The surface this binder covers is a shallow, mixed patch. A greasy stretch of strand lies beside a proline-rich loop, with basic and acidic side chains scattered around both. It belongs to L-fucose mutarotase from Acetobacteraceae, and the sequence below may be one domain of that protein. The binder is a nanobody, a single antibody domain that reaches its target mainly through three loops, CDR1 to CDR3.

Target: MPQERRCYALDLVADASLIAAYEARHRPGAVWPGILADLNARGIVAMEIWRFGTRLFMIAECEEVQTPPGNVPPVVQRWEAEMDRYQRRLPGTPEGEKWRPMTCIFNLSEHLATPGS

Starting binder: EVQLVESGGGLVRAGGSLRLSCAASLRISDDDRILVGWFRQDPGKEREFVAAIKWSSGRTSYPDSVKGRFTISKDNARNAVYLQMNNLKPEDTAVYYCAVVRFDISLYYPKYYWGQGTQVTVSS

Predicted structure:
Amino acid sequence: MPQERRCYALDLVADASLIAAYEARHRPGAVWPGILADLNARGIVAMEIWRFGTRLFMIAECEEVQTPPGNVPPVVQRWEAEMDRYQRRLPGTPEGEKWRPMTCIFNLSEHLATPGS
Amino acid sequence: EVQLVESGGGLVRAGGSLRLSCAASLRISDDDRILVGWFRQDPGKEREFVAAIKWSSGRTSYPDSVKGRFTISKDNARNAVYLQMNNLKPEDTAVYYCAVVRFDISLYYPKYYWGQGTQVTVSS
């Protein structure tokens, strides 16, 4: 199945202790198994989160076609409530959203692809 | 806010066909986080997913219970979605709902905009 790369931005609360704790929560073994299962069920096949200062950049690879999800599992709700302690939404984030999708403004492969003449 | 109007329901004998239509009151965004789909519901049961089309790409999805018999399609110019139902069976009897569903990995609660529903009855 085709996989689609998506990029997102989010901020952290500007507090050195909270930033360190946030990073610790994402080390191997620290992420709850139910969160990992939820990511897989949503068609996410790869994910990285990068930090620069208080800005986070998340890159995910997803299956392109998905069925609508069911109810949000309780474990995901608990995890996200705990993450709210560390995370700061970007200005203008709509209700019910957190990570903000980013626009790809340059993709080198689109400029190097040469159809047969 | 988007409003959805379904049509094309009715009574049909088993083995027959129906084509449902769903017209949206506002142009559906080309956002890749939009699915448009059909769901169905028997009295006293939860709504069952029947078919979806990703608005931006046109890619479709079906559960095994209808795969090969039902086909979803869209018409961007008419801002409409269709469900072609072939080889209908008595168990396909239900109220069919059109829905516009916005979801993405950034959302924890998909936003659904539902139509009013259209009855499909398949007699044996």

Residues are numbered straight along each chain, not by an antibody scheme. On the target, the strands offer Arg6, Tyr8, Met58, Ala60 and Cys62. Helices add Arg42, Val76, Gln77 and Glu80. Loops supply the rest, chiefly the run from Glu63 to Pro73 and the stretch from Gly96 to Trp99.

The structures are models, and every effect on binding reported here comes from a computed interface score, not an experiment. The starting binder has no reliable docked pose, so at first there are no contacts to reason from. Each variant is compared with the template, the best design so far.

## Thr60→Gln/Val101→Leu

When Thr60→Gln in CDR2 and Val101→Leu at the start of CDR3 are modeled together, the complex is predicted to be unaffected. The template stays as it is. Both swaps are mild: one polar side chain replaces another, and one greasy side chain replaces another. That may be why little changes, though neither design docks reliably enough to show contacts.

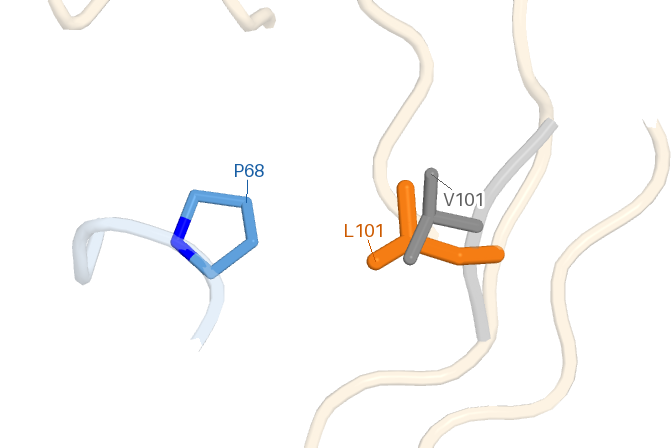
Close-up of the binder's Val101→Leu near the target's Pro68, with the old side chain gray, the new one orange and the target blue. Dashes in these pictures mark polar contacts in a single prediction; the text follows the consensus of the predictions, so the two can differ.

## Ser61→Pro/Tyr112→Val

The double mutant Ser61→Pro/Tyr112→Val is classed, by prediction, as affinity-reducing, so the template is kept. Ser61 is near the end of CDR2 and Tyr112 near the end of CDR3. Each swap removes a hydroxyl group, and proline also stiffens the backbone. Either could plausibly hurt, but with no dependable pose the model can't say which does.

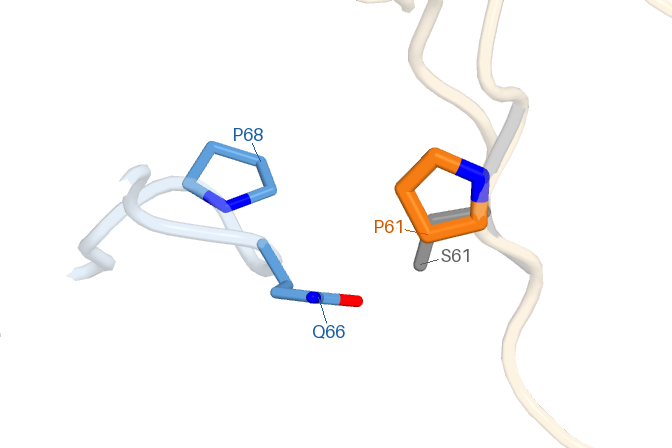
Close-up of the binder's Ser61→Pro near the target's Gln66 and Pro68, with the old binder laid onto the new pose.

## Ser57→Glu/Asp104→Gly

Ser57→Glu/Asp104→Gly, compared with the template, is predicted to reduce affinity for the target. The swaps aren't carried forward. One adds a negative charge in CDR2, while the other removes a negative charge, along with the whole side chain, in the middle of CDR3. Again there are no trustworthy contacts to explain the loss, and the pair leaves its source open.

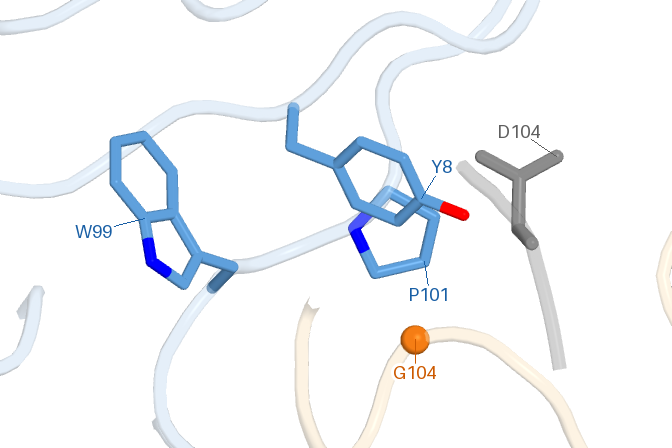
Close-up of the binder's Asp104→Gly near the target's Tyr8, Trp99 and Pro101, with the old binder laid onto the new pose.

## Leu107→Asp

After Leu107→Asp, the binder is expected to hold on to the target about as tightly as the template does, and the template remains in place. This is a drastic change in CDR3, from a greasy side chain to a charged one. The contacts don't explain why it costs so little, because neither version has a settled pose.

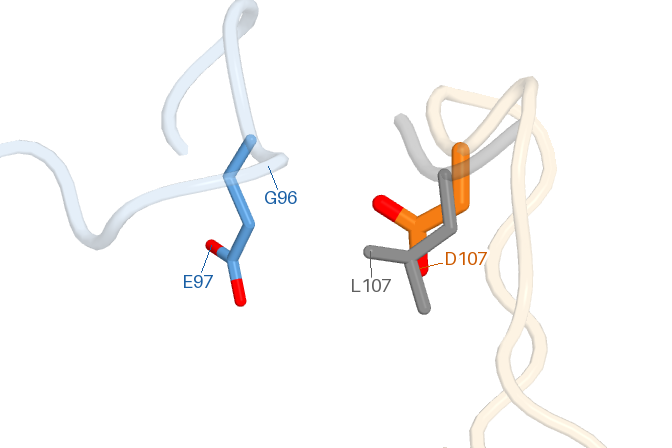
Close-up of the binder's Leu107→Asp near the target's Gly96 and Glu97.

## Asp104→Val

When Asp104→Val is modeled, the complex is predicted to be destabilized, and the template keeps its aspartate. This time the position is tested alone. Valine fills space that glycine left empty, yet it also lacks the negative charge. The likeliest reading is that the charge itself matters here, although no reliable pose shows what it meets.

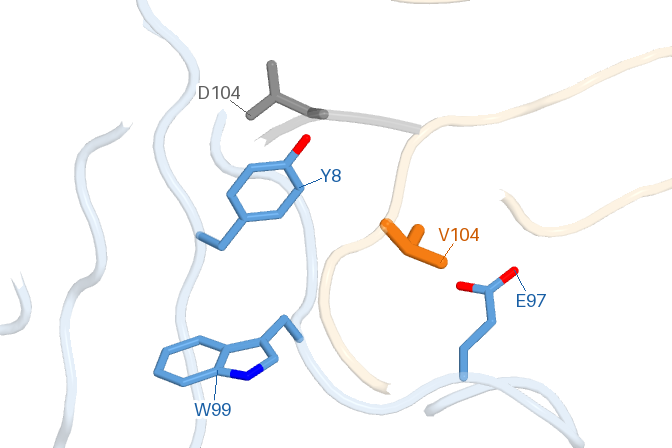
Close-up of the binder's Asp104→Val near the target's Tyr8, Glu97 and Trp99, with the old binder laid onto the new pose.

## Arg33→Val

Arg33→Val is classed, by prediction, as affinity-neutral, and the template is unchanged. Arg33 is in CDR1, and the swap trades a long, positively charged side chain for a short, greasy one. With no firm pose on either side, the contacts offer no reason for the indifference.

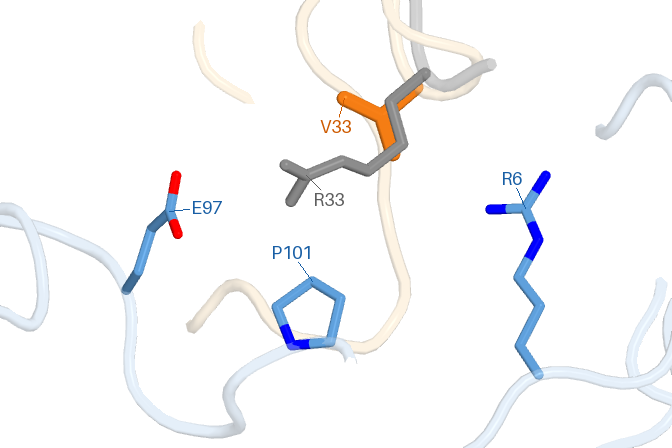
Close-up of the binder's Arg33→Val near the target's Arg6, Glu97 and Pro101.

## Ala52→Leu

Ala52→Leu, compared with the template, is predicted to enhance affinity for the target. It becomes the new template. Position 52 is in CDR2, where alanine has no dependable contact. Leucine lies against the target's Val65 in a pose the model now trusts. The larger greasy side chain probably gives this loop something to hold on a greasy neighbor.

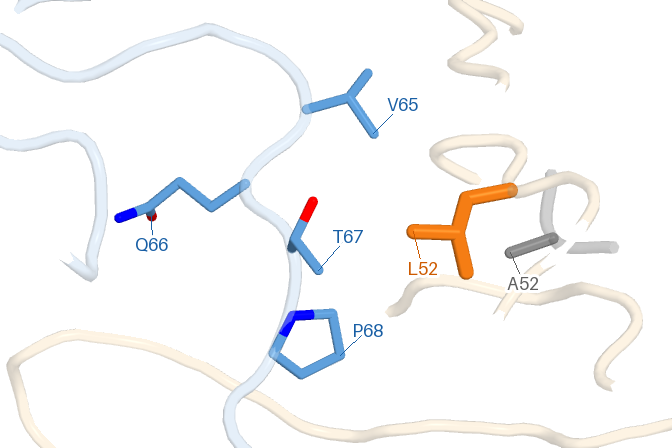
Close-up of the binder's Ala52→Leu near the target's Val65, Gln66, Thr67 and Pro68.

## Ser106→Lys

After Ser106→Lys, the binder is predicted to hold on to the target more loosely than the template does, so the serine stays. In the template, Ser106 in CDR3 nestles against two aromatic target residues, Tyr8 and Trp99. With lysine, the reliable pose disappears. A long, charged side chain is probably a poor fit where a small one sits snugly.

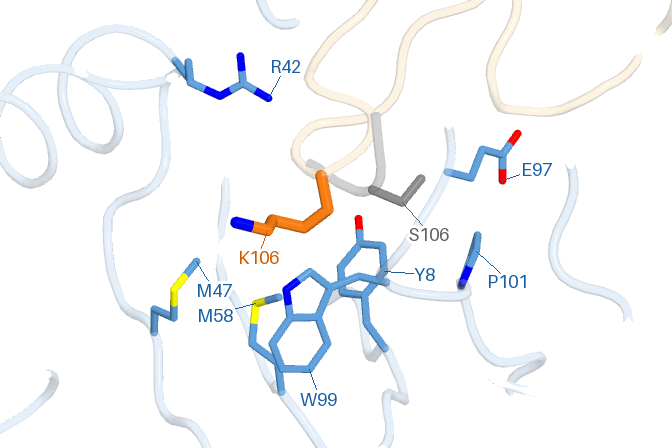
Close-up of the binder's Ser106→Lys near the target's Tyr8, Arg42, Met47, Met58, Glu97, Trp99 and Pro101.

## Arg33→Lys/Lys54→Ser

When Arg33→Lys and Lys54→Ser are modeled together, the complex is predicted to be strongly destabilized, and both swaps are dropped. In the template, Arg33 in CDR1 forms a salt bridge with the target's Glu97. Lys54 in CDR2 forms one with Glu4 and hydrogen-bonds to the backbone of Glu64, despite lying close to the like-charged Arg6. None of this survives in a dependable pose. Serine is probably too small to replace lysine's contacts, but the share owed to each swap is unknown.

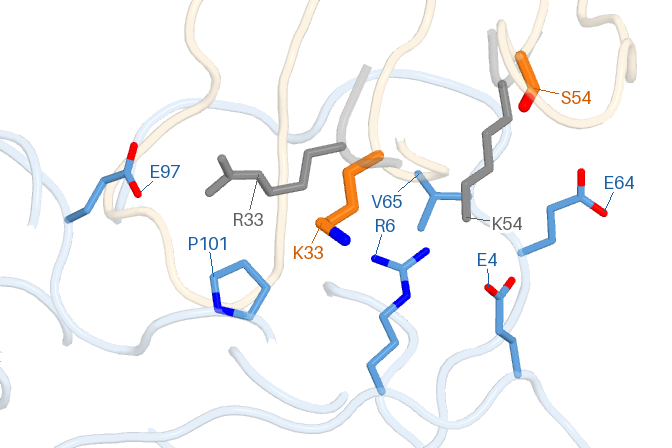
Close-up of the binder's Arg33→Lys and Lys54→Ser near the target's Glu4, Arg6, Glu64, Val65, Glu97 and Pro101.

## Phe103→Leu/Tyr108→Thr

The double mutant Phe103→Leu/Tyr108→Thr is classed, by prediction, as affinity-reducing. The template keeps both aromatics, which sit in CDR3. Phe103 rests on the target's Arg42, Pro68 and Pro69, while Tyr108 covers Glu80 and Lys98 and hydrogen-bonds to Lys98. The variant has no reliable pose, so the contacts show what is at stake but not which loss matters.

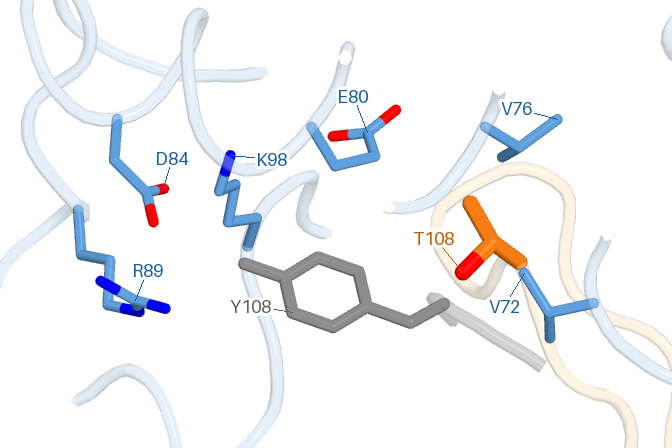
Close-up of the binder's Tyr108→Thr near the target's Val72, Val76, Glu80, Asp84, Arg89 and Lys98.

## Pro110→Ala

Pro110→Ala, compared with the template, is predicted to preserve affinity for the target, and the template stands. Pro110, late in CDR3, packs against the target's Pro68 and Pro69. The smaller alanine only grazes them, and Tyr108 loses its packing on Lys98. Since the score hardly moves, proline's extra bulk probably contributes little here.

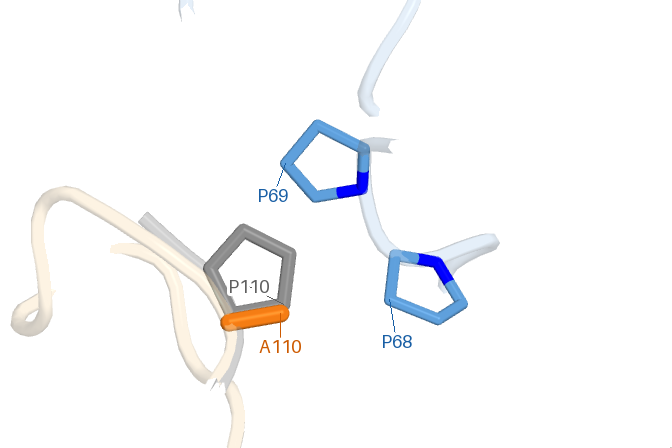
Close-up of the binder's Pro110→Ala near the target's Pro68 and Pro69.

## Thr60→Trp/Asp104→Met

After Thr60→Trp/Asp104→Met, the binder is predicted to hold on to the target more loosely than the template does. Neither swap is kept. Thr60 makes only slight contact with the target's Val65. Asp104 does far more: it forms a salt bridge with Arg6, and it packs on and hydrogen-bonds to Tyr8. Methionine can't pair with arginine's charge, and neither could the glycine or valine tried earlier, so losing the acid is a likely cause. The bulky tryptophan may still share the blame.

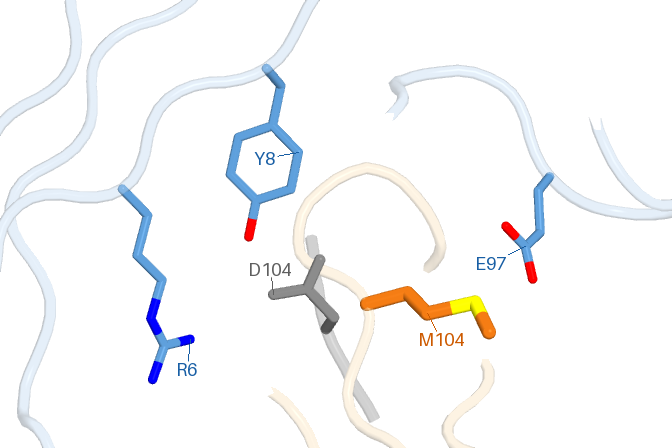
Close-up of the binder's Asp104→Met near the target's Arg6, Tyr8 and Glu97.

## Leu52→Asn/Tyr108→Asp

When Leu52→Asn and Tyr108→Asp are modeled together, the complex is predicted to be strongly destabilized, and the template is retained. Leu52 gives up its packing on the target's Val65, and Tyr108 its contacts with Glu80 and Lys98. No trustworthy pose remains. An aspartate beside Glu80 would put two negative charges close together, a plausible penalty, though the pair can't be untangled.

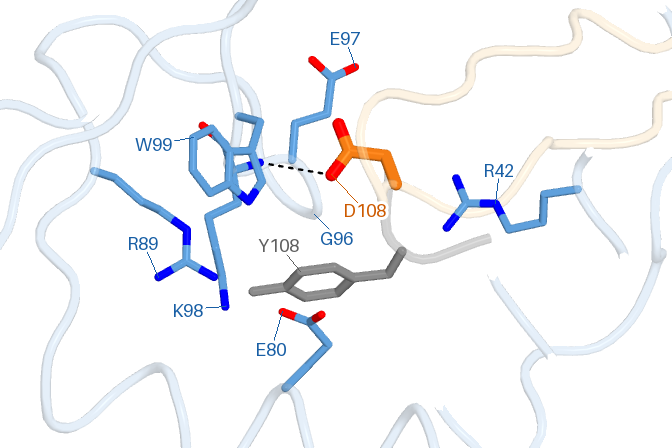
Close-up of the binder's Tyr108→Asp near the target's Arg42, Glu80, Arg89, Gly96, Glu97, Lys98 and Trp99.

## Arg33→Ser/Ile105→Phe

The double mutant Arg33→Ser/Ile105→Phe is classed, by prediction, as affinity-reducing, so both original residues stay. Arg33 loses its salt bridge with the target's Glu97. Ile105, in CDR3, loses its packing on Tyr8 and Ile44. Phenylalanine may be too large for the space isoleucine fills. Arg33's part is less clear, since valine there was neutral in the starting binder.

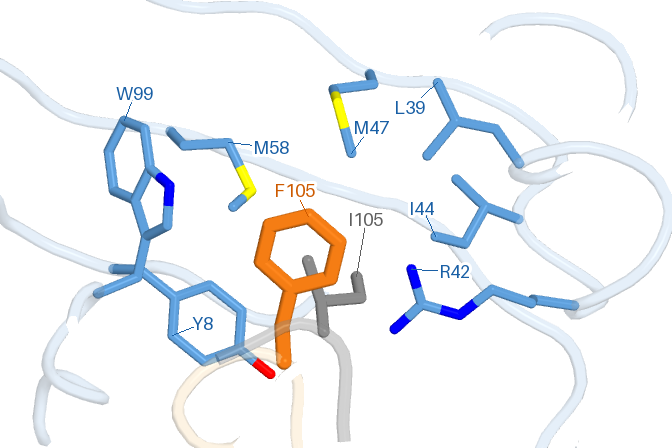
Close-up of the binder's Ile105→Phe near the target's Tyr8, Leu39, Arg42, Ile44, Met47, Met58 and Trp99.

## Tyr108→Thr/Pro110→Ala

Tyr108→Thr/Pro110→Ala, compared with the template, is predicted to enhance affinity for the target, and the pair is carried forward. Thr108 keeps its packing on the target's Glu80, gives up Lys98, and gains a hydrogen bond from its own backbone to Arg42. Ala110 still touches Pro69. Nearby, Ile105 now reaches Cys62 and Tyr109 reaches Gln77. Smaller side chains may let CDR3 settle closer. Pro110→Ala alone was neutral, so the gain seems to need Tyr108→Thr, perhaps in combination.

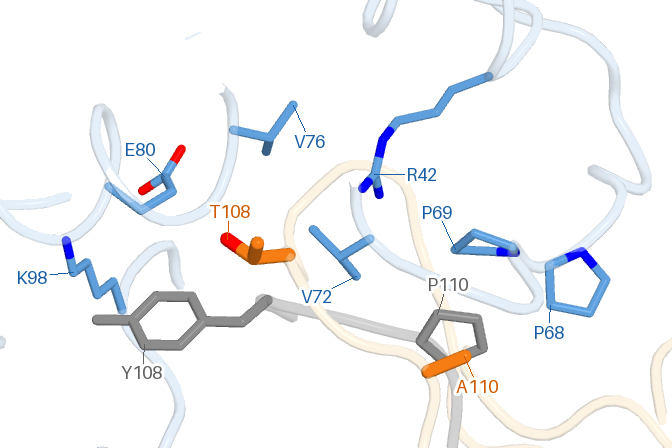
Close-up of the binder's Tyr108→Thr and Pro110→Ala near the target's Arg42, Pro68, Pro69, Val72, Val76, Glu80 and Lys98.

## Lys54→His/Phe103→Asn

After Lys54→His/Phe103→Asn, the binder is predicted to hold on to the target much more tightly than the template does, and this variant becomes the template. His54 leaves Glu4 and Arg6 behind, packs on Glu64 and Val65, and hydrogen-bonds to Val65's backbone. Asn103 gives up the two prolines but hydrogen-bonds to Arg42, including its backbone. The polar asparagine probably suits Arg42 better than a greasy ring.

The whole pose also shifts. Asp32 gains a salt bridge with Arg6, while Arg33 loses its own with Glu97 and moves against Arg6. The gain therefore can't be assigned to either swap.

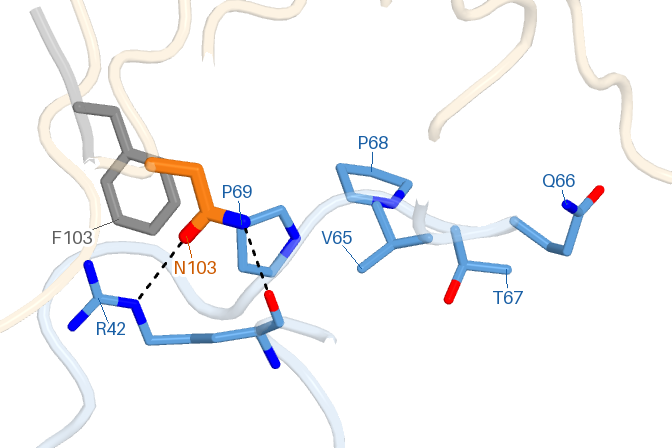
Close-up of the binder's Phe103→Asn near the target's Arg42, Val65, Gln66, Thr67, Pro68 and Pro69.

## The final design

The last variant is the overall best, predicted to bind far better than the starting binder. It carries Ala52→Leu, Lys54→His, Phe103→Asn, Tyr108→Thr and Pro110→Ala.

Final binder: EVQLVESGGGLVRAGGSLRLSCAASLRISDDDRILVGWFRQDPGKEREFVALIHWSSGRTSYPDSVKGRFTISKDNARNAVYLQMNNLKPEDTAVYYCAVVRNDISLTYAKYYWGQGTQVTVSS

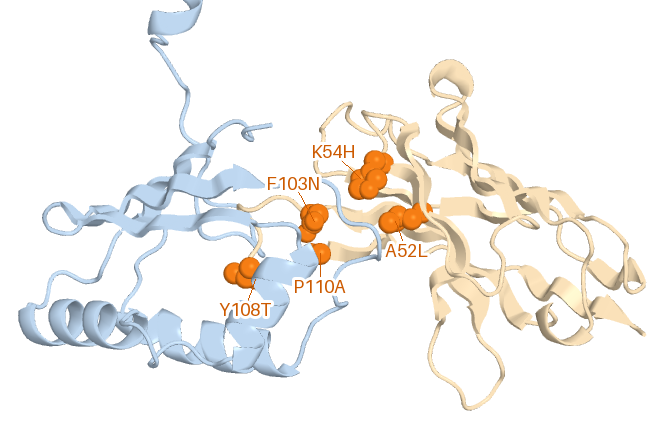
The whole final complex, with the target pale blue, the binder pale orange and the side chains that differ from the start shown as orange spheres.

## What this target wants from a binder

The predictions favor a CDR3 that does most of the work. Position 105 wants a greasy side chain of isoleucine's size, set among the target's Tyr8, Ile44, Met58 and Cys62. Position 106 wants to stay small: serine meets Glu97 and Lys98, and lysine scores worse. At 103, a polar side chain that can hydrogen-bond to Arg42 looks best, though asparagine was tested only alongside His54. Small residues suit 108 and 110, at least as a pair.

Position 104 favors aspartate. Every replacement scores worse, including valine on its own, even though in the final pose only its backbone is seen bonding to Arg42.

In CDR2, position 52 wants a greasy side chain against the loop around Val65 and Thr67, and leucine's benefit was seen in isolation. Histidine at 54 fits Glu64 and Val65. Ser57, Arg59 and Ser61 also make polar contacts with this loop, so proline at 61 is a doubtful choice. In CDR1, Asp32 answers Arg6.

The things to avoid are losing the acid at 104, putting a long charged side chain at 106 and, more tentatively, placing a negative charge at 108 near Glu80.